Researcher: The target is a DUF2059 domain-containing protein from Candidatus Tenderia electrophaga, possibly just one domain of it: MKTKPLSLAVLLAAALAAQPAAQAADTTLAMEQMARIVLNLEEKPSEDARLTLDDIAEDSASTYNERILASSIKNLDKKIRPDDKATVLKVWTSPAASETEREMAKILLRFNEKPTAEARGALSQWVER

The starting design is an 84-residue minibinder: SDENYSMEELIEMFRNAEDKDDEASDVFMYLVEKNISALEAAEVFNEILDYLSKRSNKISKLLYEIIASVYRQKVKEYIAKNAQ

A model of the two together, with the target as the first chain:
């Protein structure tokens, strides 16, 4: 049985709450790839992950926000780089950003060596489709 | 069970921070994530924005723009909700 929805559910999750997360989590390939990388991240991305992140950041099909996020993940060293923090804050607060883009931005801003249990829960939803 | 901070505690955390740009970001994230109303958070937003407005470096200027924009939006939402 679902937990009590917030008033927010009326605008987004409530209208979509009766559906599987497919519609609300219509996750792009780029966001799925980034989620897989962050789920397995300890302190900084592996060499293979960095190559994938470079591809995302350079791909014309990636959204502007996806490119910012990919670049910021690539540069992680235990925490988000100070130089990346402000631009990722912009993604998190952007009304134009997708829900997955905003949630990834939040995860990166609070990232400390590895994802928290809460972050793992969100990221896992994006990759388990 | 995340920590809850009072507005006074947030101001003190900011004032005592060694890296105020970083702390401004963290306090701002708290205010947004907890959806603290513009009225309740006004003093905290103003403290942070006053600090950032006096900085000349590019990161502080970008943070000012982001935080000020969100604060203005929260003020608009507060007014709209309470205008009936």

Where does it sit?

Modeller: On a helical patch of the target. From binder helix 2, S25, F28, M29 and V32 lie against target K85, L89, W92, T93, L109 and R110. Binder D22 and D26 form salt bridges with target K85, and binder E33 with target K106 and R110. From helix 4, L62, L63, I66 and V70 cover target A86, K90 and T93. All structures and binding outcomes here are computed, and none is measured.

Researcher: Each variant is compared with the template, the best design so far, and all swaps are in the binder. What about I to L at position 11, in helix 1?

Modeller: I11 has no steady target contact. Predicted affinity is essentially unchanged, so the template stays. L11 makes no contact either, and the two similar side chains probably serve the fold equally well.

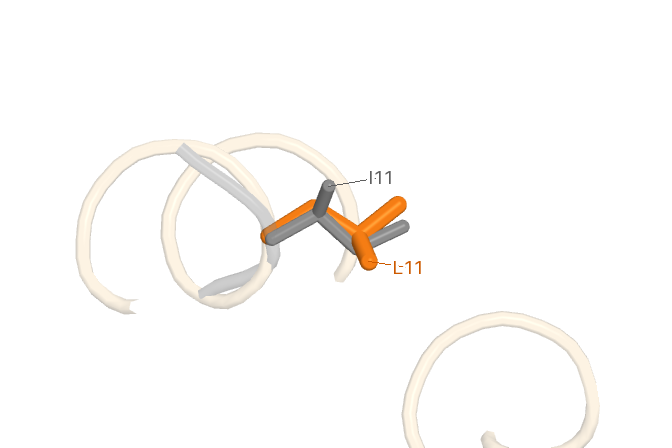
I to L at position 11, with no target residue near enough to draw; close-ups show old side chains gray, new ones orange and target residues blue. Each close-up shows one of several predicted models, with close polar atoms joined by dashes; only those that persist from model to model count as bonds in the text.

Researcher: And D to Q at position 22 with V to I at position 70?

Modeller: D22 pairs with target K85, and V70 rests on target T93. The predicted effect is strongly negative, with no reliable docking. Losing the charge pair could be responsible, as could crowding at T93.

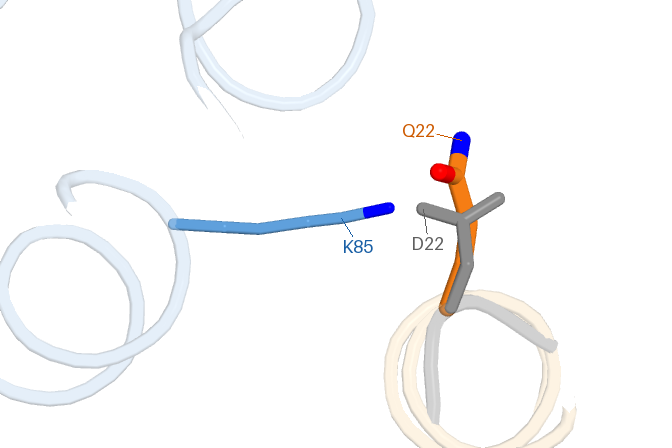
D to Q at position 22, overlaid on the earlier pose beside target K85.

Researcher: What about D to N at position 21 with S to T at position 56?

Modeller: Neither D21 in helix 2 nor S56 in a loop holds a target contact. This variant is a better predicted binder and becomes the template. The new residues also stay off the target, so contacts don't explain the gain.

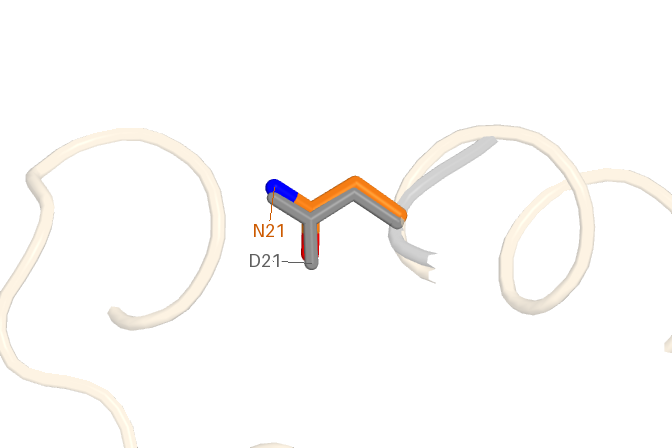
D to N at position 21, with no target residue close enough to show.

Researcher: N to Y at position 35, plus E to Y at position 77?

Modeller: N35 is in a loop and E77 in helix 4, both without steady target contact. Predicted affinity falls sharply, and the binder finds no convincing placement. Two bulky rings might disturb the fold or the approach to the target, but the contacts give no answer.

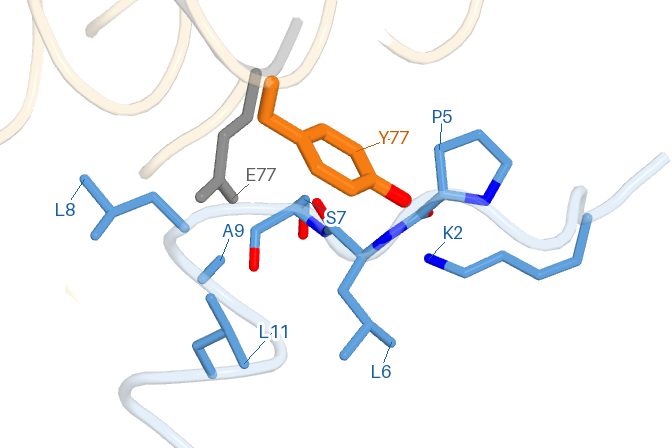
E to Y at position 77, overlaid on the earlier pose near target K2, P5, L6, S7, L8, A9 and L11.

Researcher: How about M to D at position 29 with K to V at position 74?

Modeller: M29 nestles among target L89, W92, L109 and R110, while K74 in helix 4 has no lasting contact. The result is a large predicted loss, with no dependable pose. A short, charged side chain plausibly suits that largely hydrophobic patch poorly, though the swap at 74 may contribute.

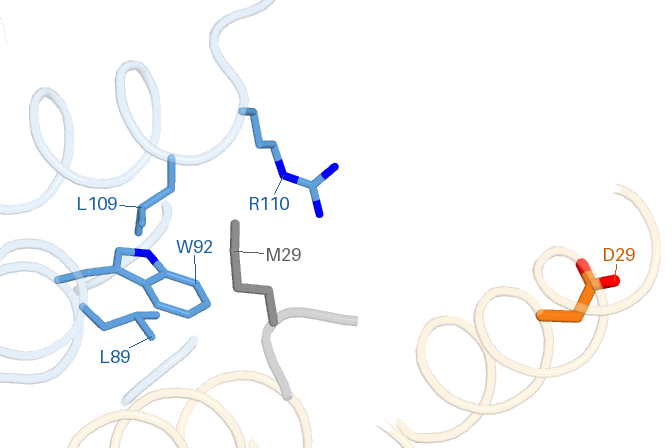
M to D at position 29, overlaid on the earlier pose with target L89, W92, L109 and R110.

Researcher: F to L at position 28, together with E to K at position 77?

Modeller: F28 lies against target L89 and T93, and E77 is off the interface. The modelled interaction gets weaker. The pose shifts, L28 keeps only L89, and K77 gains no contact. Leucine probably covers less surface than the ring, although the charge reversal could also matter.

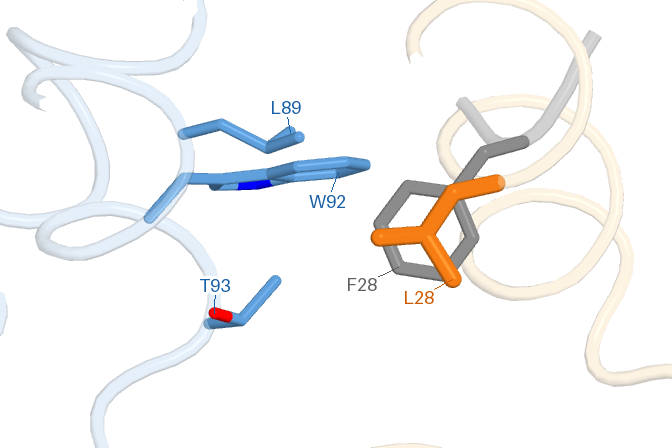
F to L at position 28, with target L89, W92 and T93.

Researcher: E to Q at position 33 with Q to W at position 73?

Modeller: In the template, E33 touches target W92 and bridges to K106 and R110. Q73 in helix 4 has no steady partner. This is a much poorer predicted binder, and its placement is uncertain. Neutral glutamine cannot form those salt bridges, but the large tryptophan may share the blame.

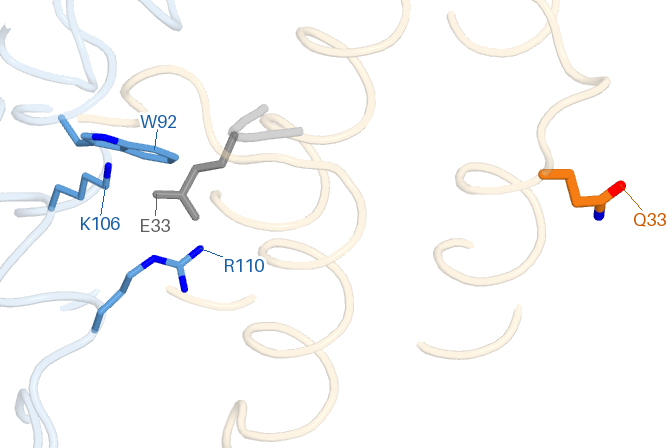
E to Q at position 33, overlaid on the earlier pose with target W92, K106 and R110.

Researcher: What about M to V at position 29 and I to Y at position 66?

Modeller: M29 reaches target L89, W92, L109 and R110, and I66 sits against target L89 and K90. The modelled interaction gets far weaker, with no trustworthy arrangement. Valine may be too short, as aspartate may have been, or tyrosine too large for the space between the helices.

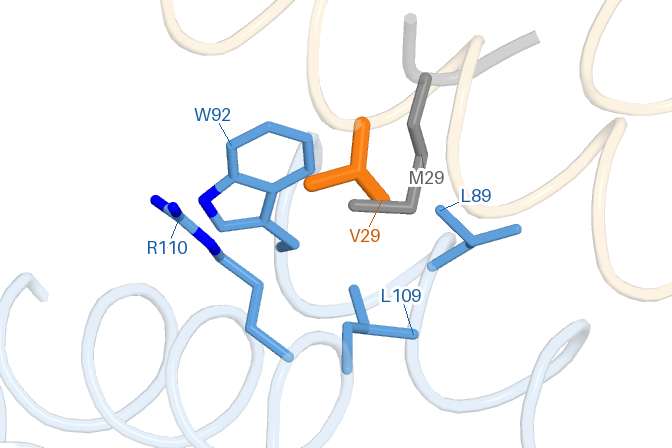
M to V at position 29, with target L89, W92, L109 and R110.

Researcher: And D to Q at position 22, now with K to H at position 74?

Modeller: D22 has its salt bridge to target K85, and K74 has no regular contact. Predicted affinity falls steeply, and no clear pose emerges. Both variants with Q22 fare this way, which suggests the charge matters. Neither isolates it, though, and both swaps at 74 also accompany large predicted losses.

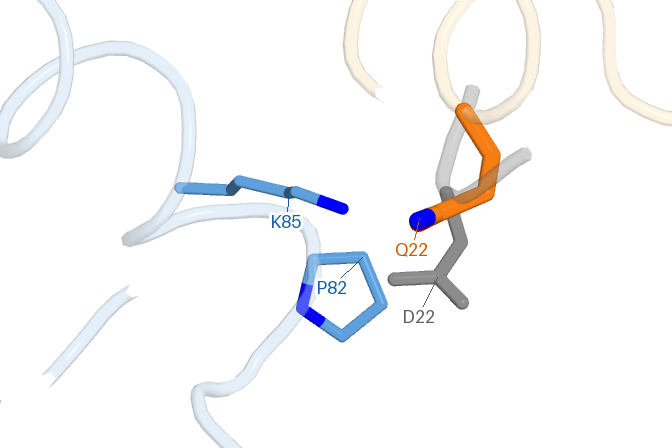
D to Q at position 22, with target P82 and K85.

Researcher: V to I at position 27, alone?

Modeller: V27 is in helix 2 but makes no steady target contact. The predicted effect is negative. I27 makes none either, so contacts leave this unexplained. The extra carbon might disturb the binder's own packing.

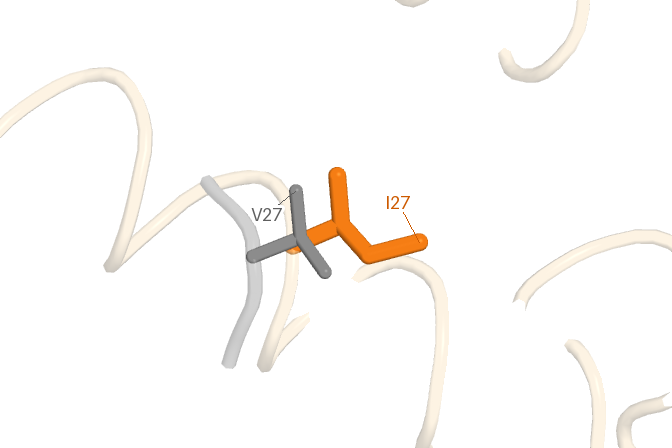
V to I at position 27, with no target residue within drawing range.

Researcher: E to T at position 33?

Modeller: E33 leans on target W92 and pairs with K106 and R110. The swap gives a predicted loss. T33 only grazes W92, both salt bridges disappear, and binder M29 loses target L89. This single swap suggests that glutamate's reach and charge both help.

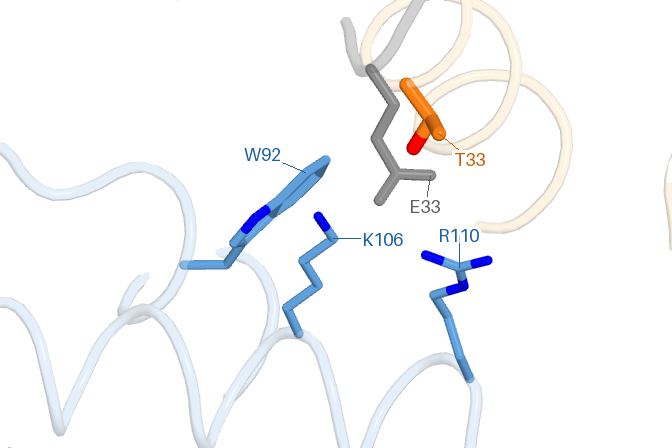
E to T at position 33, with target W92, K106 and R110.

Researcher: F to I at position 28?

Modeller: F28 covers target L89 and T93. The variant is a far poorer predicted binder, without a credible docked position. Isoleucine is hydrophobic too, so the missing feature is probably the ring's size and flat shape.

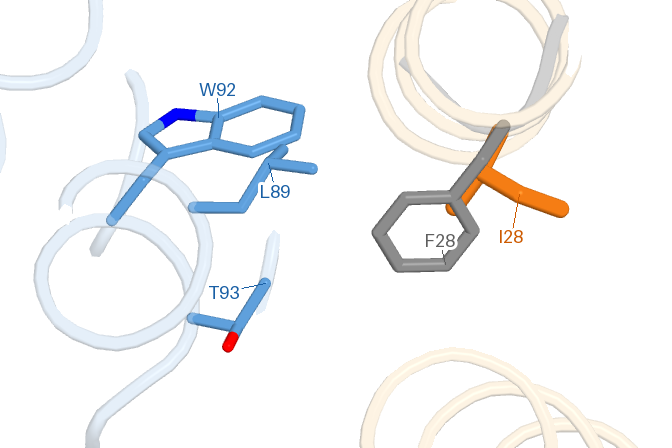
F to I at position 28, overlaid on the earlier pose with target L89, W92 and T93.

Researcher: I to L at position 59 with V to F at position 70?

Modeller: Both are in helix 4, with I59 against target D83 and V70 against target T93. A large predicted loss follows, and the pose is unresolved. Both variants that enlarge residue 70 fare badly, hinting at limited room, but each carries a second swap.

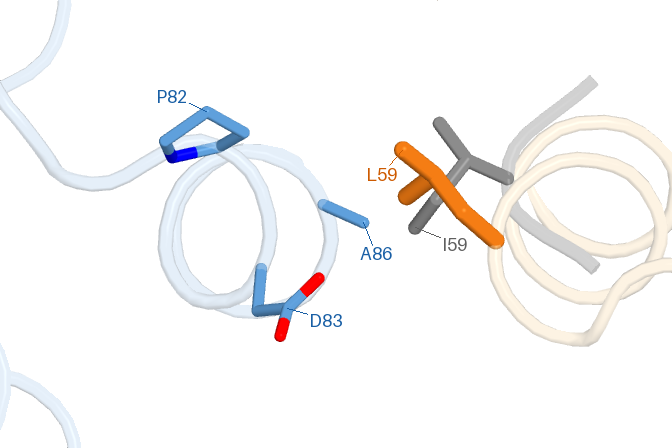
I to L at position 59, with target P82, D83 and A86.

Researcher: S to V at position 25?

Modeller: S25, in helix 2, touches target K85. Predicted affinity rises greatly, and this becomes the template. V25 keeps K85 and adds L89. Binder I66 picks up target T93, while binder M29 and L62 lose target L89 and T87 respectively. Valine's methyl groups likely suit leucine and the lysine's carbon chain better than a hydroxyl does.

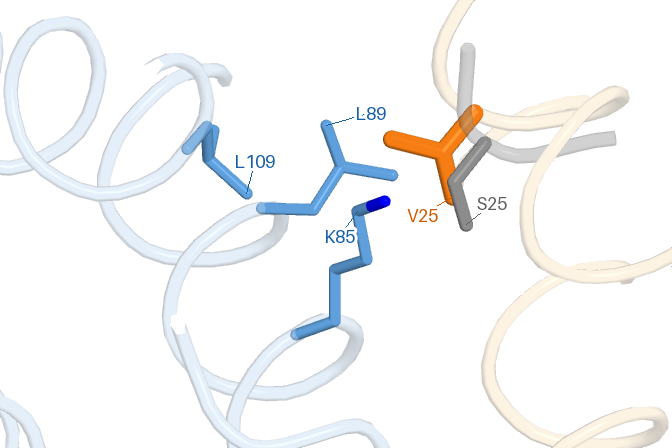
S to V at position 25, with target K85, L89 and L109.

Researcher: R to Q at position 55, plus E to I at position 77?

Modeller: Neither R55 in the loop nor E77 in helix 4 steadily meets the target. The pair brings a predicted gain, and both swaps enter the template. Q55 and I77 add no contacts, so the cause is unclear and neither can be credited alone.

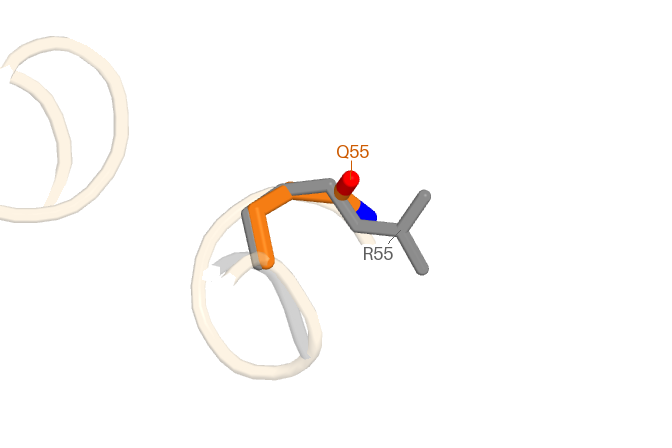
R to Q at position 55, with no target residue near enough to appear.

Researcher: What does F to I at position 28 do in this template?

Modeller: Here F28 spans target L89, W92 and T93. The modelled interaction gets much weaker, so F28 stays. I28 merely brushes L89. As with leucine, the smaller side chain seems unable to cover what the ring does.

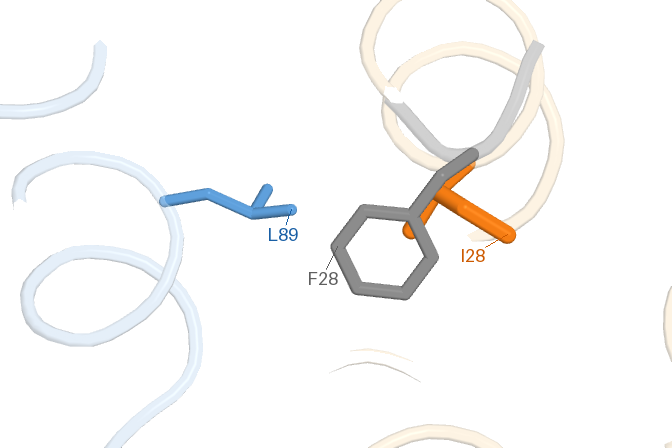
F to I at position 28, with target L89.

Researcher: Which design is best overall?

Modeller: The one carrying N21, V25, Q55, T56 and I77. It is a far better predicted binder than the start, with a confidently modelled interface: SDENYSMEELIEMFRNAEDKNDEAVDVFMYLVEKNISALEAAEVFNEILDYLSKQTNKISKLLYEIIASVYRQKVKIYIAKNAQ

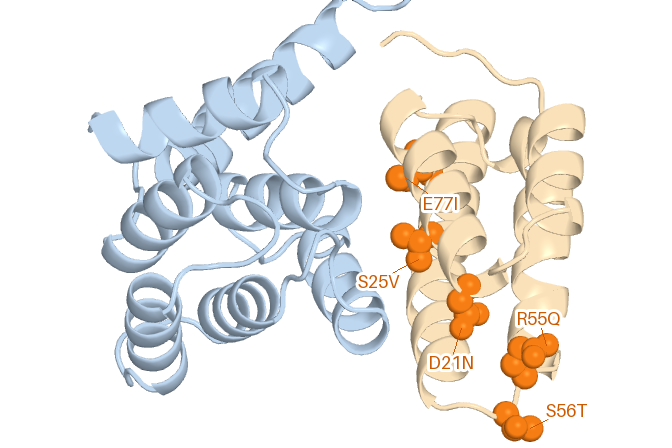
The whole final complex, with the target pale blue, the binder pale orange and side chains that differ from the start as orange spheres.

Researcher: So what does this target want from a binder?

Modeller: The predictions favor a hydrophobic center flanked by acidic residues. On binder helix 2, that means a small nonpolar V25 against target K85 and L89, an aromatic F28 across L89, W92 and T93, and a long M29 reaching W92, L109 and R110, with V32 also on W92. At the edges, binder D22 pairs with target K85, and binder E33 with target K106 and R110. Helix 4 adds aliphatic I59, L62, L63, I66 and V70 along the target from D83 to T93.

Single swaps argue against replacing the ring at 28 with isoleucine, trading the glutamate at 33 for threonine, or enlarging 27. Paired swaps argue, less firmly, against neutralizing 22, shortening 29, or adding bulk at 66 and 70. Positions away from the interface also move predicted affinity in both directions, so they cannot be assumed free to change.